Side-chain substitutions in a minibinder for a gp53-like protein

The target, a gp53-like domain-containing protein from Enterobacteriaceae: MMSGNGYIYIPCIATTGNPVKLMLQRGTVATQKGADAGYALPFAFPYAGLFATGNRGTSGYNAAMNVRIASRTHISIQNWLPSGEGTEDCCFIALGY

The starting design, a 64-residue minibinder: MSEVEKFYARHPEIKEMLQTLQQNLGPGDSIELEFDKKTKRFVLTFTIVEGGKTKKLSFTIEEQ

Predicted complex (target, then binder):
Amino acid sequence: MMSGNGYIYIPCIATTGNPVKLMLQRGTVATQKGADAGYALPFAFPYAGLFATGNRGTSGYNAAMNVRIASRTHISIQNWLPSGEGTEDCCFIALGY
Amino acid sequence: MSEVEKFYARHPEIKEMLQTLQQNLGPGDSIELEFDKKTKRFVLTFTIVEGGKTKKLSFTIEEQ
């Protein structure tokens, strides 16, 4: 796994018959406090995202972050910290193809 | 050794990827790797539960 953004993949045939790369990618993104917003994936999935999860990416107090697939190109991250100035990092993984 | 165990021995990075994913699944979700004896290929199946609905997706692995 590479520092910062990175990925690993498995070459597969999807049930549609298409050759695909089943990819797990990782990254860190600065998220807006108190917002539920979309963030671009480091590597767009050619077909679809399947799963995403993540958490606060820095030490210190806990912060809830709801991470999910938004599209083949974006994840959604709801940052449950109170609205305010600045951001909090979210470390995430996303699976797709 | 089973065919799946032999596969993981050949592809330890895939084993690690799948272990990471399994540790991050929600309730009712699953990942299963099976050897299909008819086709002689490995099939990876995901079961995803969203809002009480179950979706299954399968991928036939292309070993290179």
């Amino acid at each position: 796994m590479m520092s910062g953004n990175g990925y690993i993949y498995i070459p597969c045939i999807a049930t549609t018959g298409n050759p695909v790369k089943l990819m797990l990618q990782r990254g860190t993104v600065a998220t807006q406090k108190g917002a539920d917003a979309g963030y671009a994936l480091p590597f767009a999935f050619p077909y679809a995202g399947l799963f995403a999860t993540g958490n606060r990416g820095t030490s210190g107090y806990n912060a809830a972050m709801n991470v999910r697939i938004a599209s083949r190109t974006h994840i959604s991250i709801q940052n449950w910290l109170p609205s305010g100035e600045g951001t909090e990092d979210c470390c995430f993984i996303a699976l797709g193809y | 050794m089973s065919e799946v165990e032999k596969f993981y021995a050949r592809h330890p990075e895939i084993k690690e990827m799948l272990q990471t994913l399994q540790q991050n699944l929600g309730p009712g979700d699953s990942i299963e790797l099976e050897f299909d004896k008819k086709t002689k290929r490995f099939v990876l199946t995901f079961t995803i539960v969203e809002g009480g609905k179950t979706k299954k997706l399968s991928f036939t692995i292309e070993e290179q």

The site is a largely hydrophobic surface of target strands, including Ile8, Ile10 to Ala14, Val20, Leu22, Leu24, Arg26, Leu50 to Thr53, Ile93, Leu95 and Tyr97, with Thr15 in an adjoining loop. All structures and outcomes here are computed by a predictive model, not measured in an experiment. Every substitution is in the binder, and each mutant is built from and compared with the working design, the best one so far.

Q: Binder Met17, in the second helix, rests on target Ile8, Ile10 and Leu24, while Leu44, in the second strand, grazes target Ile10 and Leu22. What does M17Y/L44Q do?

A: The mutant is predicted to bind much worse, and no reliable complex emerges. A rigid ring or a polar amide may fit poorly among these aliphatic side chains, but either substitution could be responsible.

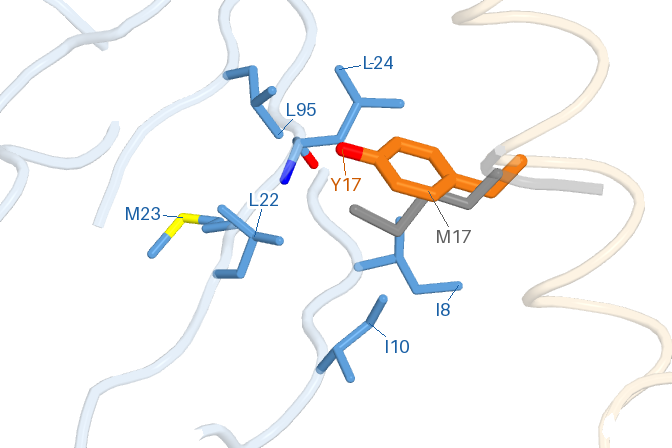
M17Y laid onto the earlier pose near target Ile8, Ile10 and Leu24, with the old side chain gray, the new one orange and target residues blue. Each close-up shows one of several predicted models, with close polar atoms joined by dashes; the discussion ignores those that don't recur across predictions.

Q: Binder Phe46, in the second strand, lies against target Leu22 and Leu95. How does F46K fare?

A: Predicted binding is far weaker, with no dependable placement of the binder. Burying a charge between leucines is the likely cost.

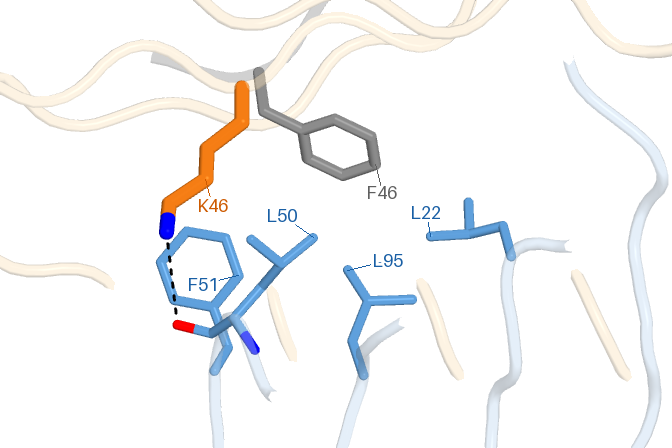
F46K beside target Leu22, Leu50, Phe51 and Leu95.

Q: Binder Glu13, in the second helix, touches target Ile8. Phe59, in the third strand, sits among target Cys12, Ala14, Val20, Leu22, Leu50 and Tyr97. What follows from E13T/F59Q?

A: This is a much poorer predicted binder, and its pose is uncertain. Trading the ring for an amide in so nonpolar a pocket is the likelier cause, though it is not tested alone.

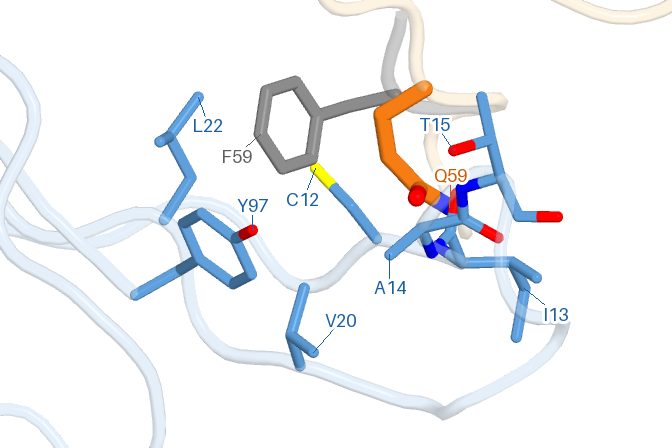
F59Q laid onto the earlier pose, with target Cys12, Val20, Leu22 and Tyr97.

Q: Binder Leu44 lightly touches target Ile10 and Leu22, and Phe59 fills the adjacent pocket. What about L44D/F59V?

A: The pair is predicted to weaken binding sharply, leaving no trustworthy pose. Aspartate may bury a charge and valine may underfill the pocket; their effects cannot be separated.

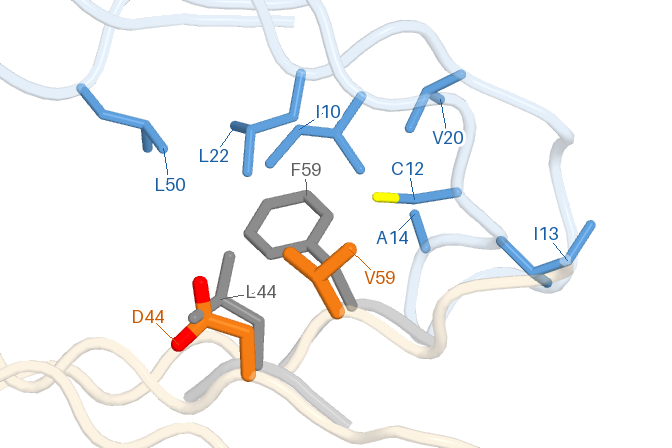
L44D/F59V laid onto the earlier pose, with target Ile10, Cys12, Leu22 and Leu50.

Q: Binder Ile14, in the second helix, meets target Ile10, and Asn24, in the following loop, meets target Phe51, Thr53 and Ile93. What is the effect of I14V/N24Q?

A: Predicted binding is much weaker. Val14 still reaches target Ile10, but Gln24 keeps only target Thr53. Looser packing may contribute, although these modest changes hardly explain so large a drop.

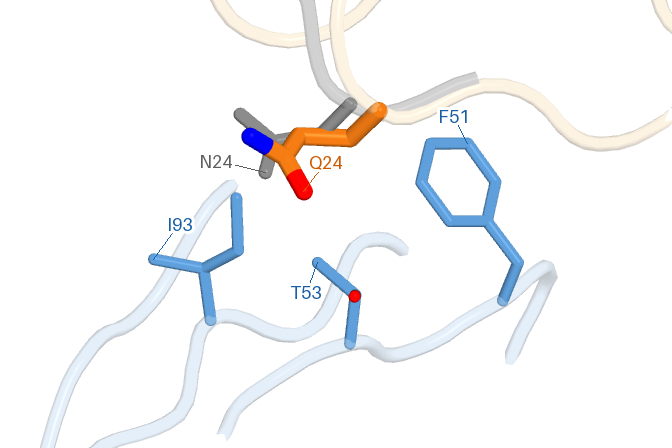
N24Q with target Phe51, Thr53 and Ile93.

Q: Binder Ile48, in a loop, has no steady target contact. Ser58, in the third strand, brushes target Ile13, Ala14 and Thr15. Glu62, just past that strand, lies on target Pro11, Cys12 and Ile13, with a backbone hydrogen bond to Pro11. How does I48P/S58R/E62L compare?

A: It is predicted to bind better and becomes the working design. Arg58 adds backbone hydrogen bonding to target Thr15, Leu62 keeps the glutamate's contacts, and Pro48 makes no lasting contact. Binder Leu25 gains target Phe51, while Phe46 exchanges target Leu22 for Leu50. Longer strand pairing and a nonpolar residue at 62 could both help.

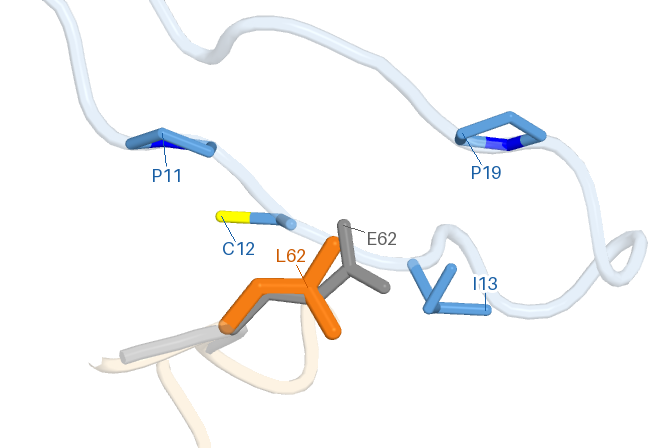
E62L with target Pro11, Cys12 and Ile13.

Q: Binder Leu21, in the second helix, contacts target Leu24 and Leu95. Phe59 occupies its pocket, and Thr60 pairs its backbone with target Ile13. What does L21V/F59Y/T60L do?

A: Predicted binding is about the same, so the working design stands. Val21 and Leu60 preserve those contacts. Tyr59 retains target Cys12, Ala14, Leu22 and Tyr97 but loses Val20 and Leu50, and binder Leu57 also loses target Leu50. The pocket seems to accept another aromatic ring.

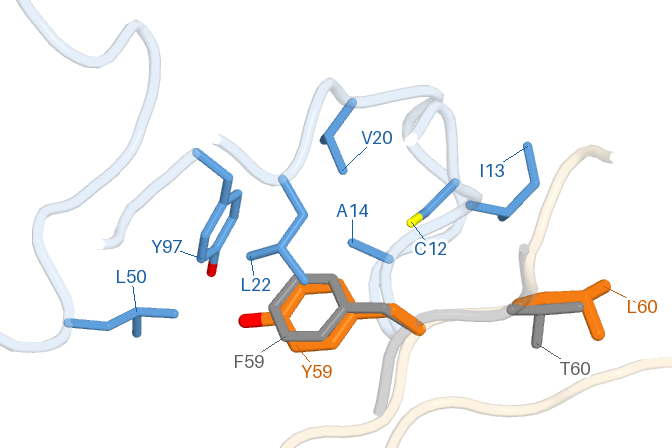
F59Y/T60L with target Cys12, Ile13, Leu22 and Tyr97.

Q: Binder Leu25, in a loop, leans on target Phe51. What happens with L25D?

A: The mutant is a far poorer predicted binder, and the model cannot place it with confidence. A carboxylate probably pays heavily for shedding water against the aromatic ring.

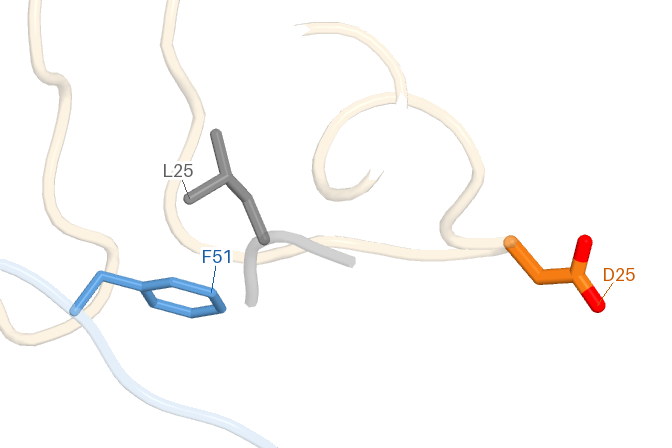
L25D laid onto the earlier pose beside target Phe51.

Q: Binder Arg58 hydrogen-bonds through its backbone to target Thr15. How does R58Q fare?

A: It is predicted to bind much worse. Gln58 touches target Thr15, but the hydrogen bonds are gone. Lost strand pairing may account for the result, though the contacts do not show why glutamine disturbs it.

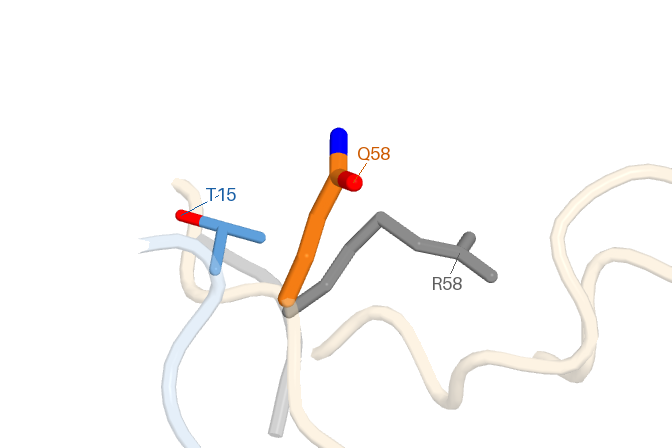
R58Q beside target Thr15.

Q: Binder Met17 covers target Ile8, Ile10 and Leu24, and Leu57, in the third strand, contacts target Leu50. What comes of M17K/L57F?

A: Predicted binding is far weaker. Lys17 keeps target Ile8 and Leu24 and trades Ile10 for Ile93, while Phe57 stays on target Leu50. A charge on this hydrophobic patch is a plausible cause, but the bulkier Phe57 may share the blame.

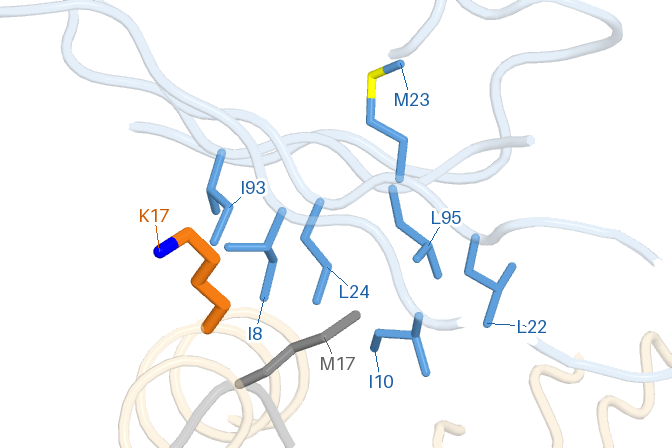
M17K with target Ile8, Ile10, Leu24 and Ile93.

Q: Binder Gln22, in the second helix, makes no steady target contact, and loop residue Asp29 just grazes target Phe51. What does Q22M/D29E do?

A: The pair is predicted to strengthen binding and is carried forward. Glu29 settles against target Phe51, perhaps using its extra methylene, while Met22 remains without a steady partner. Binder Ile31 also gains target Phe51 and Leu21 gains target Ala52 and Thr53, although Phe59 loses target Leu50. Fuller coverage around target Phe51 may explain the gain.

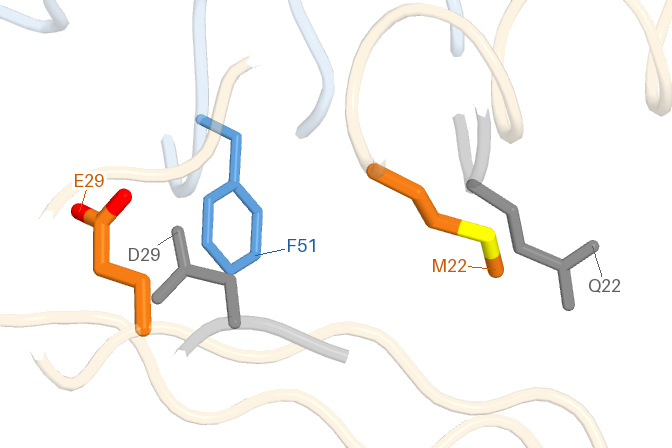
Q22M/D29E with target Phe51.

Q: Binder Thr60 forms a backbone hydrogen bond with target Ile13. What is the effect of T60Y?

A: Predicted binding is essentially unchanged, and the substitution is not kept. Tyr60 preserves the bond and adds contact with target Thr15. The backbone appears to matter more here than the side chain.

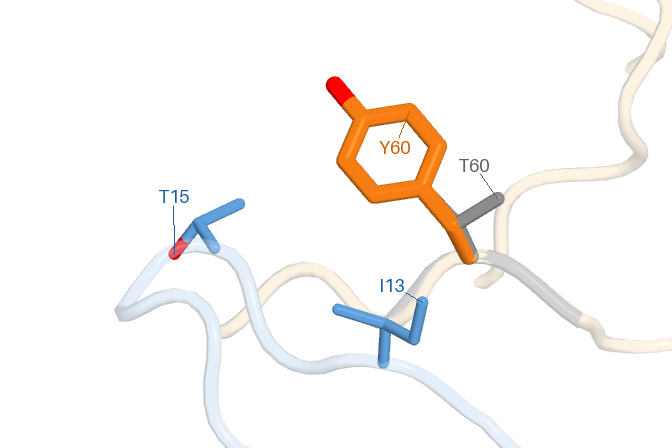
T60Y with target Ile13 and Thr15.

Q: Binder Phe46 now touches target Leu22, Leu50, Phe51 and Leu95. What follows from F46A?

A: The mutant is a better predicted binder and becomes the working design. Ala46 touches only target Phe51, but binder Ile14 gains target Leu24, Leu44 gains target Leu22, and Phe59 regains target Leu50 while losing Ala14. Removing the ring may let its neighbors settle closer. Unlike lysine, alanine does so without introducing a charge.

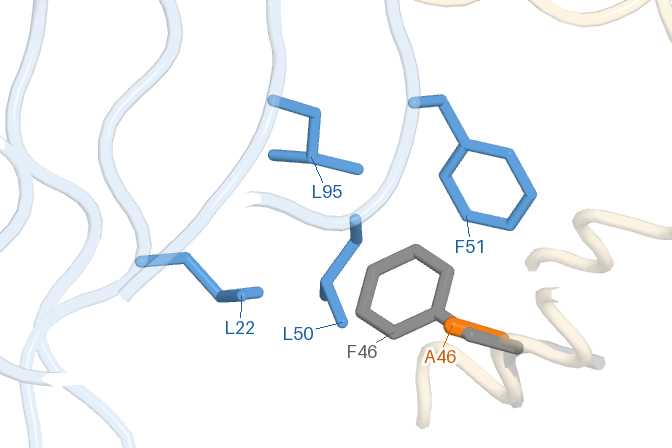
F46A with target Leu22, Leu50, Phe51 and Leu95.

Q: Binder Asn24 rests on target Thr53, and Pro48 by now lies against target Leu50 and Phe51. How does N24G/P48I compare?

A: It is predicted to bind about as well, and is set aside. Gly24 only brushes target Thr53, Ile48 keeps both of the proline's contacts, and binder Leu57 gains target Tyr97. Neither asparagine nor proline seems essential at this stage.

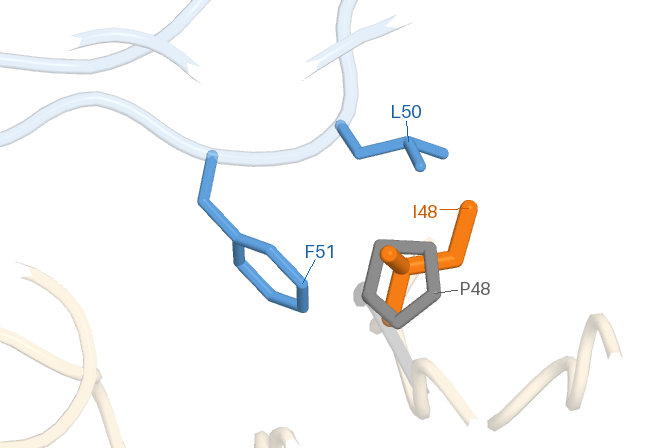
P48I with target Leu50 and Phe51.

Q: Binder Ile31, in the first strand, contacts target Phe51, which Thr47, in the second, merely skims. Arg58 pairs with target Thr15. What about I31L/T47I/R58T?

A: Predicted binding holds level, so nothing is adopted. Leu31 adds target Leu95, Ile47 stays marginal, and binder Leu44 loses target Leu22. Thr58 keeps the backbone pairing that glutamine lost, suggesting that arginine's charge is dispensable.

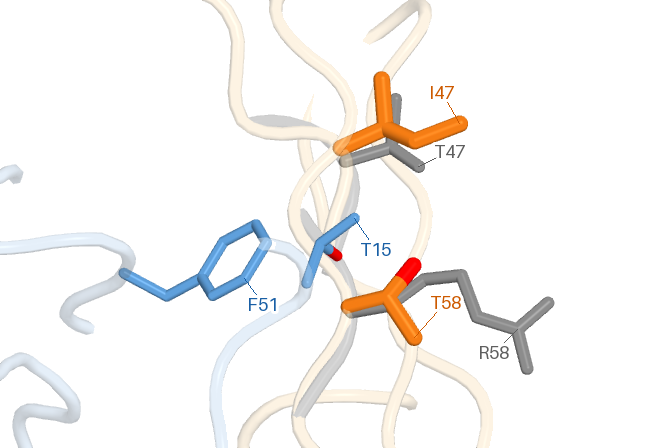
T47I/R58T with target Phe51 and Thr15.

Q: Binder Leu21 now spans target Phe51, Ala52, Thr53 and Ile93. What does L21A do?

A: It is predicted to weaken binding. Ala21 retains only a faint contact with target Thr53, and binder Ile14 loses target Leu24. A methyl group is probably too small to fill this space, whereas valine was tolerated in an earlier combination.

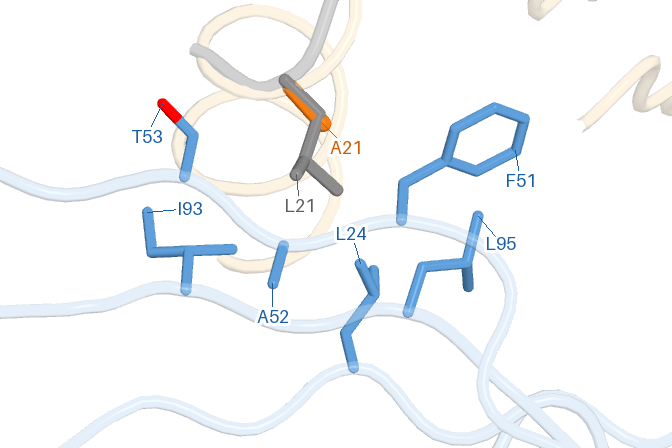
L21A with target Phe51, Ala52, Thr53 and Ile93.

Q: Binder Leu44 contacts target Leu22, Arg58 pairs with target Thr15, and Leu62 lies on target Pro11, Cys12 and Ile13. How does L44M/R58I/L62F fare?

A: Predicted binding is much the same, and the working design remains. Met44 keeps target Leu22, and the backbone bonds at 58 and 62 survive, though Phe62 no longer packs against target Pro11. Nonpolar replacements seem acceptable while the strands stay paired.

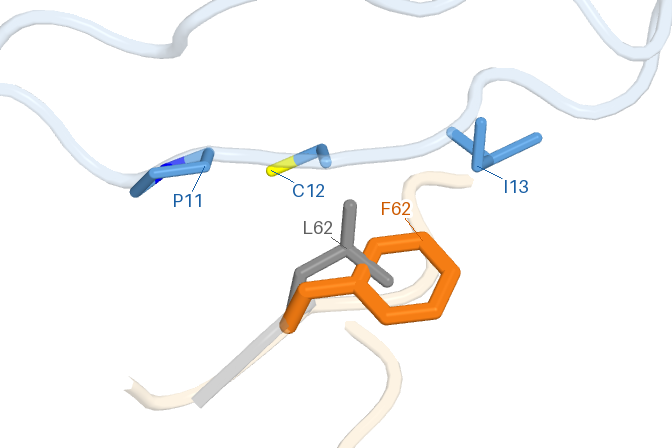
L62F with target Pro11, Cys12 and Ile13.

Q: Binder Ile14 sits among target Ile8, Ile10 and Leu24, and Glu29 lies on target Phe51. What happens with I14W/E29L?

A: The mutant is predicted to bind worse. Leu29 stays on target Phe51. Trp14 keeps target Ile10, adds Pro11 and hydrogen-bonds to the Tyr9 backbone, but leaves Ile8 and Leu24. Binder Met17 trades target Arg26 and Ile93 for Ile10, and Glu16 loses its salt bridge to target Arg26. The large ring may displace the helix, though it is not tested alone.

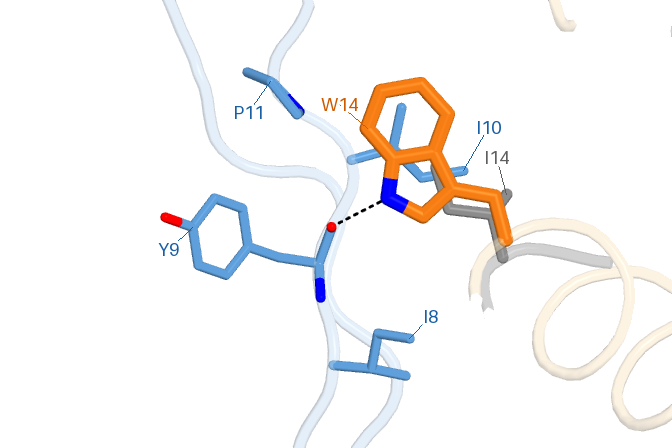
I14W with the old binder laid onto the new pose, near target Ile8, Tyr9, Ile10 and Pro11.

Q: Binder Glu16, in the second helix, forms a salt bridge with target Arg26. What is the effect of E16M?

A: Predicted binding is about unchanged, and the substitution is not retained. Met16 has no steady target contact, so the bridge apparently contributes little and is unlikely to explain the previous mutant's decline by itself.

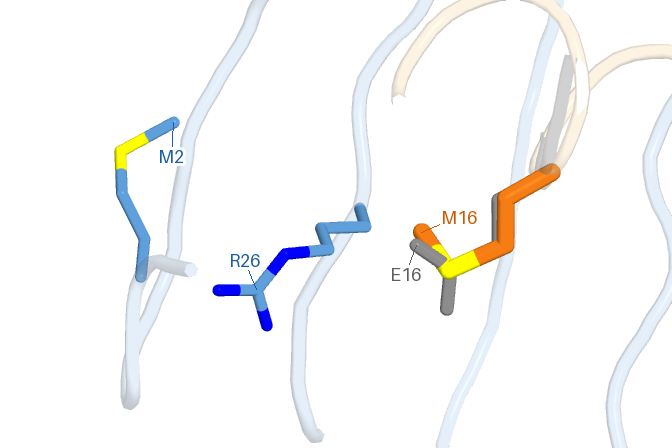
E16M with target Met2 and Arg26.

The best design overall carries Q22M/D29E/F46A/I48P/S58R/E62L. It is predicted to bind far better than the starting design, with a confidently modelled interface.

Its sequence: MSEVEKFYARHPEIKEMLQTLMQNLGPGESIELEFDKKTKRFVLTATPVEGGKTKKLRFTILEQ

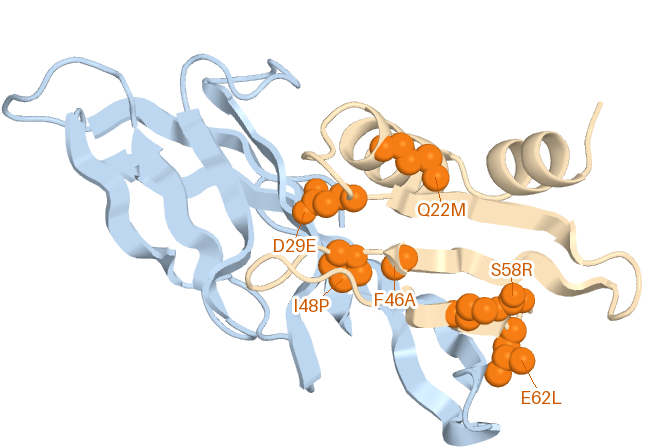
The final complex, with the target pale blue, the binder pale orange and side chains that differ from the start as orange spheres.

Against this target, the predictions favor a paired strand beside closely fitted hydrophobic side chains. Binder positions 58, 60 and 62 should keep their backbone bonds to target Thr15, Ile13 and Pro11. Various side chains serve there, but glutamine at 58 is disfavored. Binder 59 appears to need an aromatic ring for the pocket around target Cys12, Leu22 and Tyr97.

On the helix, the predictions favor isoleucine at 14 and methionine at 17 over target Ile8 and Leu24, and a branched aliphatic residue at 21. Target Phe51 is best surrounded by binder Leu25, Glu29, a nonpolar residue at 31 and 48, and a small alanine at 46, with leucine or methionine at 44 facing target Leu22. The salt bridge to target Arg26 looks optional. The substitutions to avoid are aspartate at 25, lysine at 46 and alanine at 21. Mutants with several changes also caution against polar or charged residues at 17, 44 and 59, and tryptophan at 14.